User: The target is a PROP1-like PPR domain-containing protein from Hologalegina: MRMLASGVSPNAYTYAVLIRVLVKDAKFLKDAKEYVLEMMDKGMRPNAETYTAVFKGLVREEKLDEAVQLLEQMKAKGFVPDEKAVGEVLADKRGSVFRNVMNILFGN

The starting nanobody is: QVQLVESGGGSVQAGGSLRLSCAASGNVSSILIMGWFRQGPGKEREGVASIIVIFGKTYYTDSVKGRFTISQDNAKNTIYLQMNSLKPEDTAMYFCAGTAVDEDSGGGFTIVEYWGRGTQVTVSS

Predicted starting complex, target first:
């Protein structure tokens, strides 16, 4: 059995699994963000588990400007992330921190 | 389910070069990331270089950038670490590591890390 071979085009499942692994390490968060955008450029739609993992990672690392940038880039590519889904993965923040983060991301 | 076997370690003078190999076997299709870690005398284990195997994207710790190169040969299920311009501070046991996913029936997954037994690199001044 070969390693995931060079020359095999990744599908949406491959991106989803890889992105969710990458977000667990701060040094790979930029790459996880880029792969969400790359899969969309290839015509794939990230599922909620995939993109919320990236938003959660960015917020955990206090990179809110990058989270806003990602949201804007996804919208520019015709995909509006589900505010409820993002809110659910961020709900373990203290109430005022949670509300501030969601207002920054979604304008409420 | 994955076995990793390192080779290529040895002794070399400062300024010299070595090439490490890590052959993967077993359920290698589950591996997403492979890399090299090292542990020097009296130090904690640290990451050296890694590669996302499907994309070939590489990462390096700052102390080895420009001197070390990680690469892969997918036909042999092997990654390499070319180490050039070696310094005494590069002396360490070098470990191959792999990050794999084990899928569950609910669409989730478990991250599993596999490690080789290590190969010694000694750089004399």
């Amino acid at each position: 059995m070969r390693m995931l071979a060079s020359g095999v085009s990744p599908n949406a499942y491959t991106y989803a699994v890889l992105i969710r692994v990458l977000v667990k390490d701060a040094k790979f968060l930029k790459d996880a963000k880029e792969y969400v955008l790359e899969m969309m450029d290839k015509g794939m739609r990230p599922n909620a588990e995939t993109y919320t993992a990236v938003f959660k990672g960015l917020v955990r690392e206090e990179k809110l400007d990058e989270a806003v940038q990602l949201l804007e880039q996804m919208k520019a590519k015709g995909f509006v992330p589900d505010e409820k889904a993002v809110g659910e993965v961020l709900a373990d923040k203290r109430g005022s921190v949670f509300r501030n983060v969601m207002n920054i991301l979604f304008g409420n | 389910q994955v076995q990793l076997v390192e080779s290529g370690g040895g002794s070399v003078q400062a300024g010299g070069s070595l090439r490490l190999s890590c052959a993967a076997s077993g359920n290698v299709s589950s591996i997403l990331i492979m890399g090299w870690f090292r542990q020097g005398p009296g130090k904690e284990r640290e990451g050296v270089a890694s590669i996302i195997v499907i994309f070939g994207k590489t990462y390096y710790t700052d102390s080895v950038k420009g001197r070390f190169t990680i690469s892969q040969d997918n036909a042999k299920n092997t990654i390499y670490l070319q180490m050039n311009s070696l310094k005494p501070e590069d002396t360490a046991m070098y470990f191959c590591a792999g990050t794999a996913v084990d899928e569950d029936s609910g669409g989730g997954f478990t991250i599993v890390e596999y490690w080789g037994r290590g190969t010694q690199v000694t750089v004399s001044s």

All structures and binding effects here are computed rather than measured, and may be mistaken.

The first trial is G26M in the binder's CDR1, numbering each chain sequentially. G26 has no steady target contact. Is the variant better, worse or the same?

Model: About the same in predicted binding, so the starting design remains the parent, the best design so far. M26 only grazes target M1, while binder F109 gains contact with target Y13.

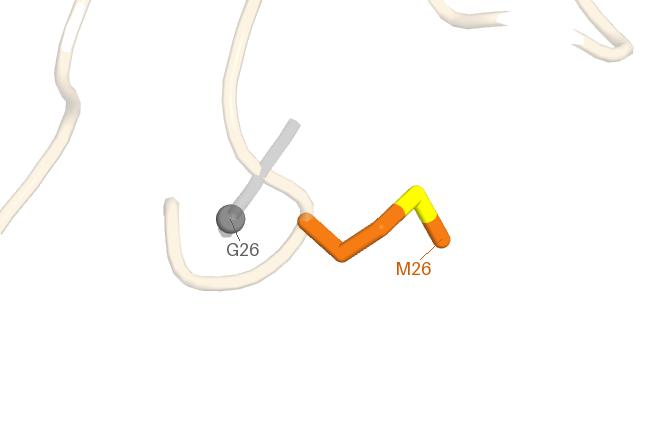
G26M is shown with the old side chain gray and the new one orange; target residues, blue in close-ups, are too distant to appear. These views use one predicted model apiece and draw its polar contacts as dashes; the discussion ignores those that don't recur across predictions.

User: G26F/I52Y also changes CDR2's I52, which rests against target L18, L22 and Y35. With only these swaps, would binding remain the same?

Model: No, predicted binding would drop sharply, with no reliable placement of the nanobody. Tyrosine may crowd that hydrophobic patch, though either swap could be responsible.

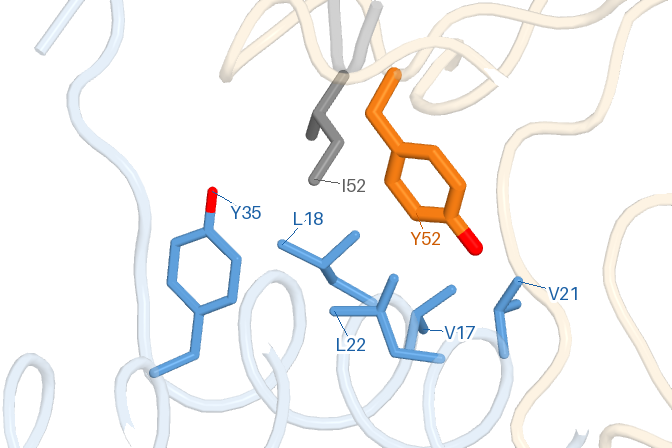
I52Y is shown with target L18, L22 and Y35.

User: Assess whether L32A/F55Y damages binding. CDR1's L32 touches target V17, L18 and V21; CDR2's F55 touches target P10, Y15, L18 and Y35.

Model: It does; predicted binding suffers badly, and the new contacts are uncertain. Alanine removes nonpolar surface, while tyrosine adds a hydroxyl that may be costly to bury.

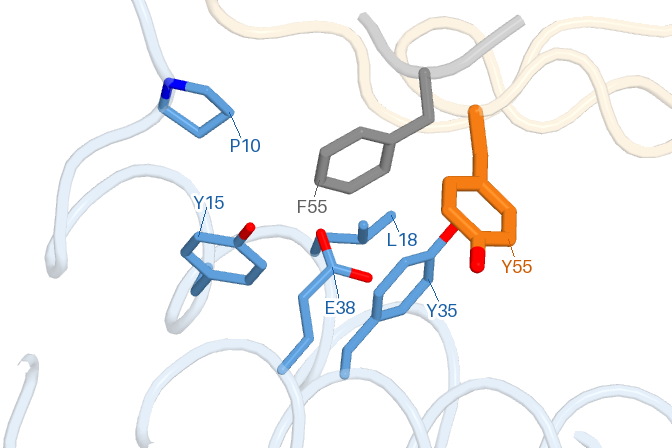
F55Y is shown with target P10, Y15, L18 and Y35.

User: How does L32D/I111P compare with the parent? Besides that same leucine, it replaces CDR3's I111, which lies against target V21 and K24.

Model: Far worse, by prediction, with no dependable bound structure. Aspartate probably puts charge against a hydrophobic helix face, and proline may distort CDR3.

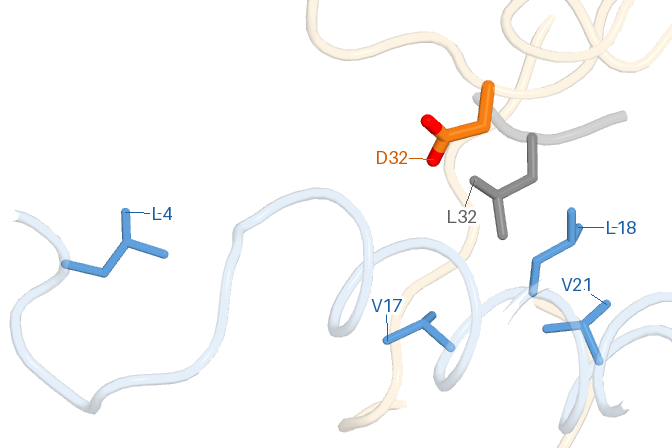
L32D is shown with target V17, L18 and V21.

User: Would binding hold steady with Y59S/E103N? CDR2's Y59 touches target F28 and hydrogen-bonds to target D31; CDR3's E103 touches and hydrogen-bonds to target Y13.

Model: No, it is predicted to decrease. The resulting contacts are unclear, but both replacements are shorter and may not reach those partners.

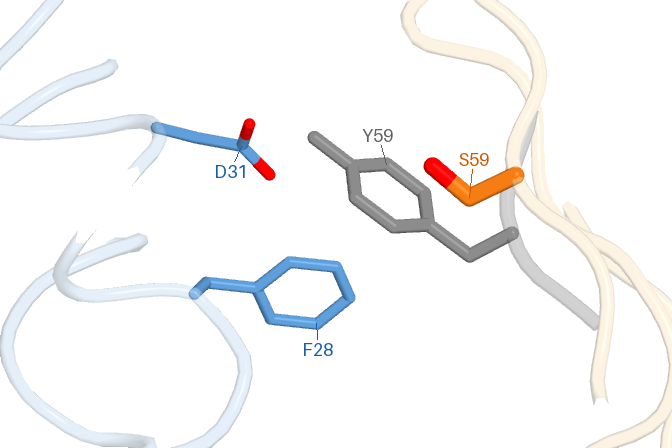
Y59S is shown with target F28 and D31.

User: Does T110E damage binding? T110, in CDR3, has no lasting target contact.

Model: It doesn't; predicted binding is about level, and the parent stays. E110 finds no steady partner either, which may explain why its charge is tolerated, although binder I111 loses contact with target K24.

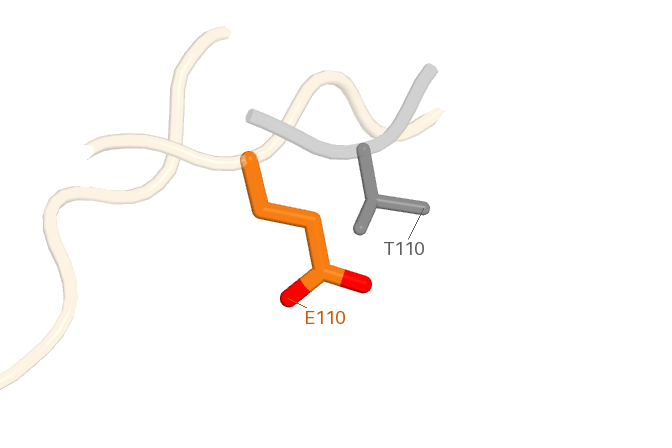
T110E is shown with no target residue close enough to draw.

User: Is I54K better, worse or the same? CDR2's I54 sits against target L4 and P10.

Model: Worse, as modelled, and the binding geometry is unresolved. Those nonpolar loop residues probably offer little to compensate lysine's charge.

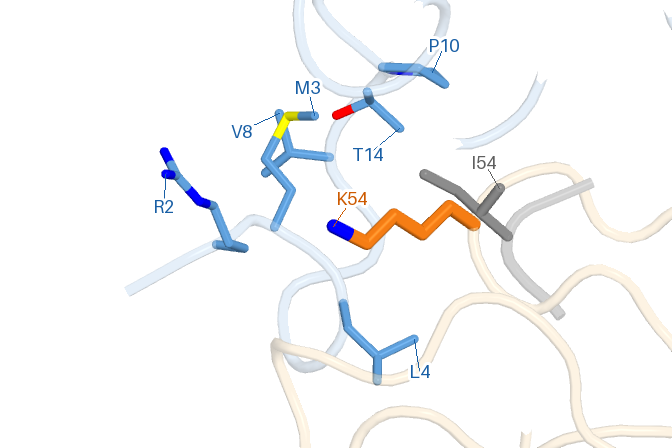
I54K is shown with target L4, V8 and P10.

User: If T99F/F109Y in CDR3 were the only difference, would binding remain the same? T99 brushes target V21, and F109 leans on target R20.

Model: No, computed binding would fall steeply, leaving no trustworthy pose. Extra bulk at 99 or the hydroxyl at 109 might disturb the loop, but their effects can't be separated.

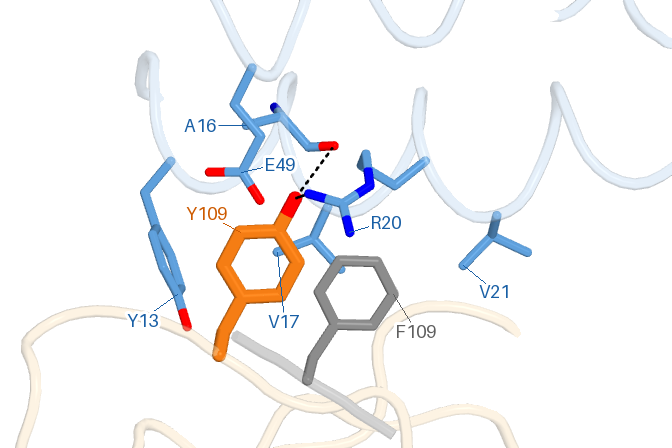
F109Y is shown with target Y13, V17 and R20.

User: Assess whether F55R/E103Q harms binding. F55 sits among target P10, Y15, L18 and Y35, and E103 hydrogen-bonds to target Y13.

Model: It does; predicted binding suffers greatly, and no clear complex emerges. Charged arginine in a hydrophobic pocket seems the likelier cause, though E103Q may contribute.

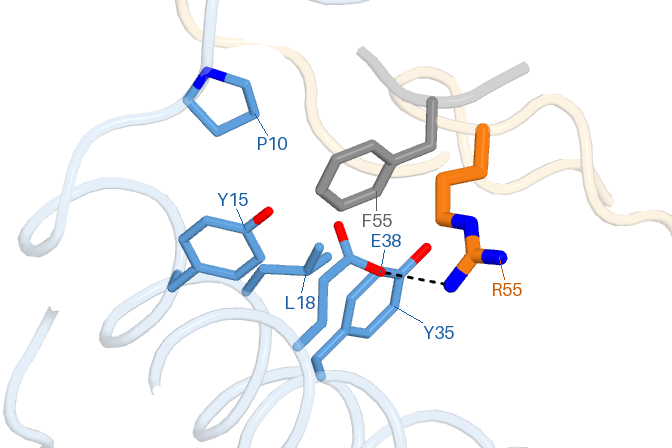
F55R is shown with target P10, Y15, L18 and Y35.

User: How does F109L compare, replacing the ring that meets target R20?

Model: About the same in the predictions, so the parent stays. L109 still meets target R20, while binder I54 loses contact with target P10. An aromatic ring appears unnecessary at 109.

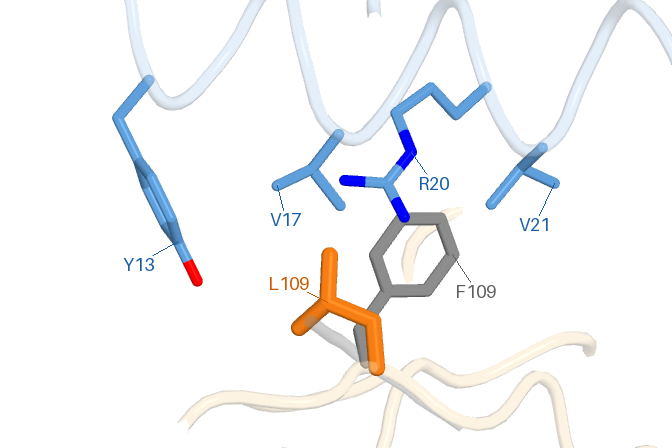
F109L is shown with target Y13, V17 and R20.

User: Would binding be unchanged with F55W/F109L, which also replaces the ring beside target Y15 and Y35?

Model: No, a large decrease is predicted, without a credible bound arrangement. Since F109L alone changes little, F55W is the likely cause, perhaps because tryptophan is too big for the pocket.

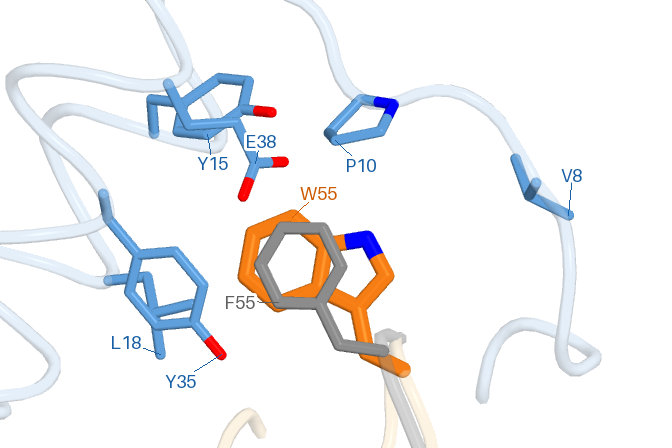
F55W is shown with target P10, Y15, L18 and Y35.

User: Does E103L/I111F hurt binding? E103 hydrogen-bonds to target Y13, and I111 contacts target V21 and K24.

Model: It does; modelled binding suffers, and the placement is uncertain. Leucine's side chain cannot make that hydrogen bond, and phenylalanine may fit poorly where isoleucine sits.

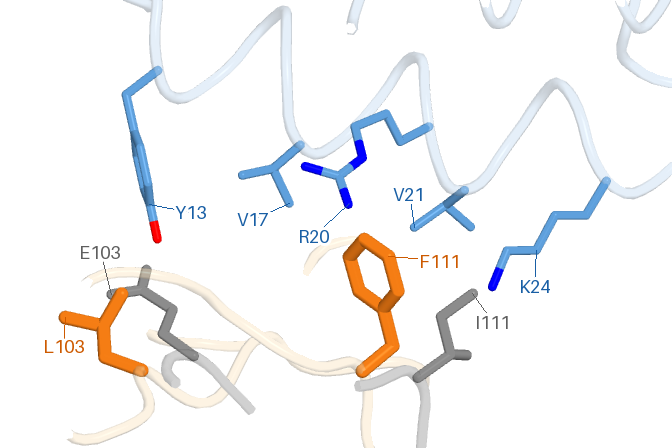
E103L/I111F is shown with target Y13, V21 and K24.

User: Is V28T/Y59H better, worse or the same? CDR1's V28 touches target M1, R2 and M3; Y59 engages target F28 and D31.

Model: Better, by prediction, and it becomes the parent. T28 has no steady contact here, while H59 keeps the contact with target F28 and the hydrogen bond to target D31. Binder I33 and I52 now reach target F28, and I52 also meets target D31. The smaller histidine may let these neighbours settle closer, but neither swap is tested alone.

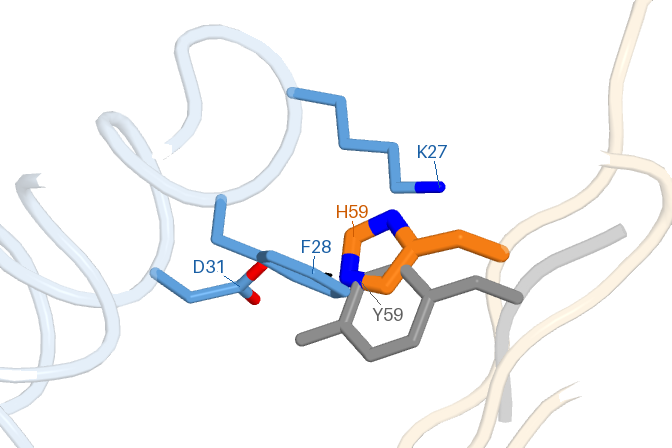
Y59H is shown with target K27, F28 and D31.

User: Would this parent bind equally well with I54L/F55L? I54 touches target L4 and P10; F55 touches target P10, Y15, L18 and Y35.

Model: No, expected binding would be far weaker, with no settled pose. Both replacements are hydrophobic, so shape or aromatic character probably matters too.

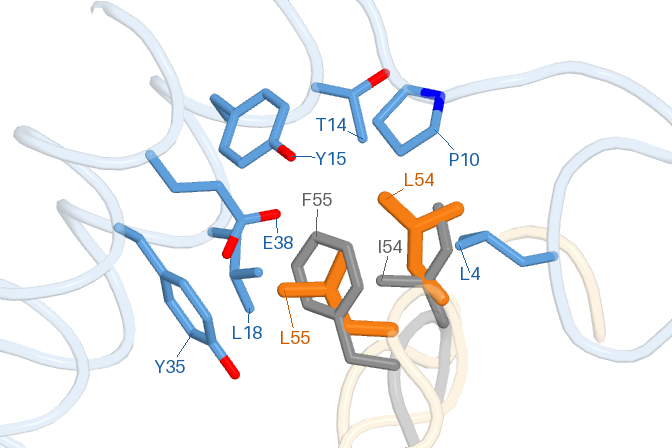
I54L/F55L is shown with target L4, P10, Y15 and Y35.

User: Assess whether L32Y damages binding. L32 now contacts target L18 and V21.

Model: It doesn't; predicted binding improves, making this the parent. Y32 lies against target V17 and L18. Its broad ring may cover the helix face more fully, consistent with the losses in pairs containing small alanine or charged aspartate here.

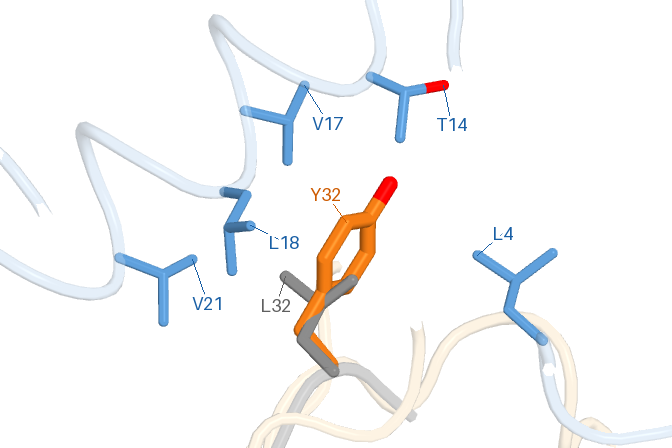
L32Y is shown with target L4, V17, L18 and V21.

User: How does G26S/I111G compare? G26 now skims target M1, and I111 rests on target V21 and K24.

Model: Far worse in predicted binding. S26 touches target M1 and forms a backbone-to-backbone hydrogen bond with it, and binder K57 gains packing against target D31, but G111 has no steady contact. Losing isoleucine's packing, perhaps with a looser CDR3, probably outweighs those gains.

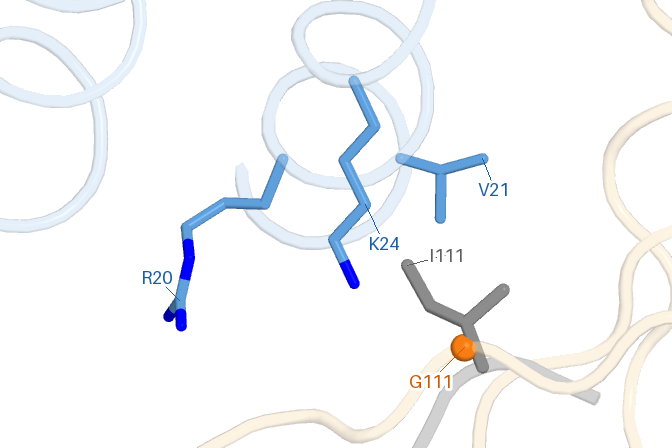
I111G is shown with target R20, V21 and K24.

User: Would binding stay the same with G56A/D104H? Neither CDR2's G56 nor CDR3's D104 consistently touches the target.

Model: No, it is predicted to increase, and this becomes the parent. A56 just brushes target S6, H104 has no steady partner, and binder K57 loses its salt bridge to target E34. These contacts don't explain the gain.

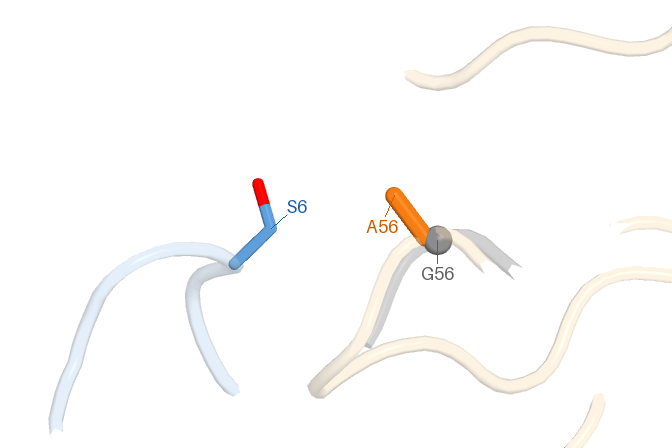
G56A is shown with target S6.

User: Does F55L/I111F damage binding? F55 still sits among target P10, Y15, L18 and Y35, and I111 against target V21 and K24.

Model: It does; predicted binding suffers severely, and the contacts can't be assigned. Leucine may underfill the pocket while phenylalanine crowds the helix. Each also appears in another losing pair, but never alone.

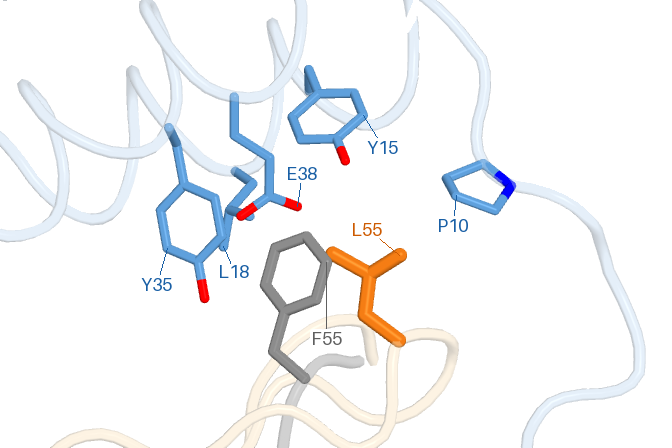
F55L is shown with target P10, Y15, L18 and Y35.

User: Which design is best overall?

Model: The one carrying V28T/L32Y/G56A/Y59H/D104H, predicted to bind far better than the start, with a confidently modelled interface: QVQLVESGGGSVQAGGSLRLSCAASGNTSSIYIMGWFRQGPGKEREGVASIIVIFAKTHYTDSVKGRFTISQDNAKNTIYLQMNSLKPEDTAMYFCAGTAVDEHSGGGFTIVEYWGRGTQVTVSS

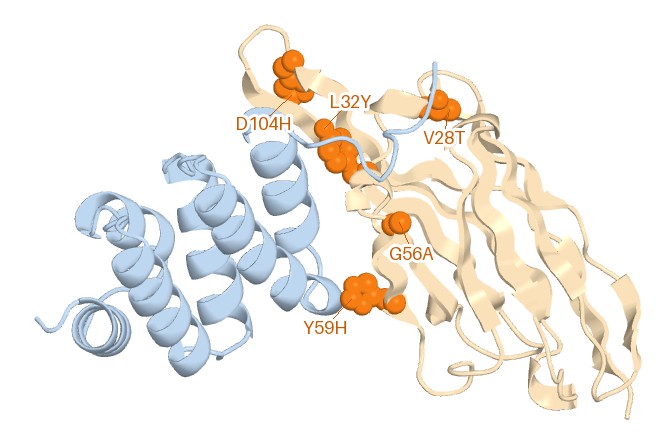
The final complex shows the target in pale blue and the binder in pale orange, with side chains that differ from the start as orange spheres.

User: What does this target want from a binder?

Model: The predictions favor closely fitted hydrophobic side chains. Binder F55 sits among target P10, Y15, L18 and Y35, with binder I52 and I54 alongside. Binder Y32, the only improvement isolated to one swap, covers target L4, V17 and L18 in the final model. Binder I33 meets target V21, L22 and F28, and binder I111 meets target V21 and K24.

Around them, the predictions favor polar partners: binder K57 and H59 for target D31, binder E103 for target Y13, and binder T28, N74 and N77 for the target's N-terminal backbone. Methionine at 26, leucine at 109 and glutamate at 110 are tolerated without clear benefit.

They disfavor lysine at 54 and, on the weaker evidence of paired swaps, small or charged residues at 32, tyrosine at 52, and the tested replacements for E103 and I111. Above all, they favor keeping phenylalanine at 55, since every variant that changes it is predicted to bind far worse.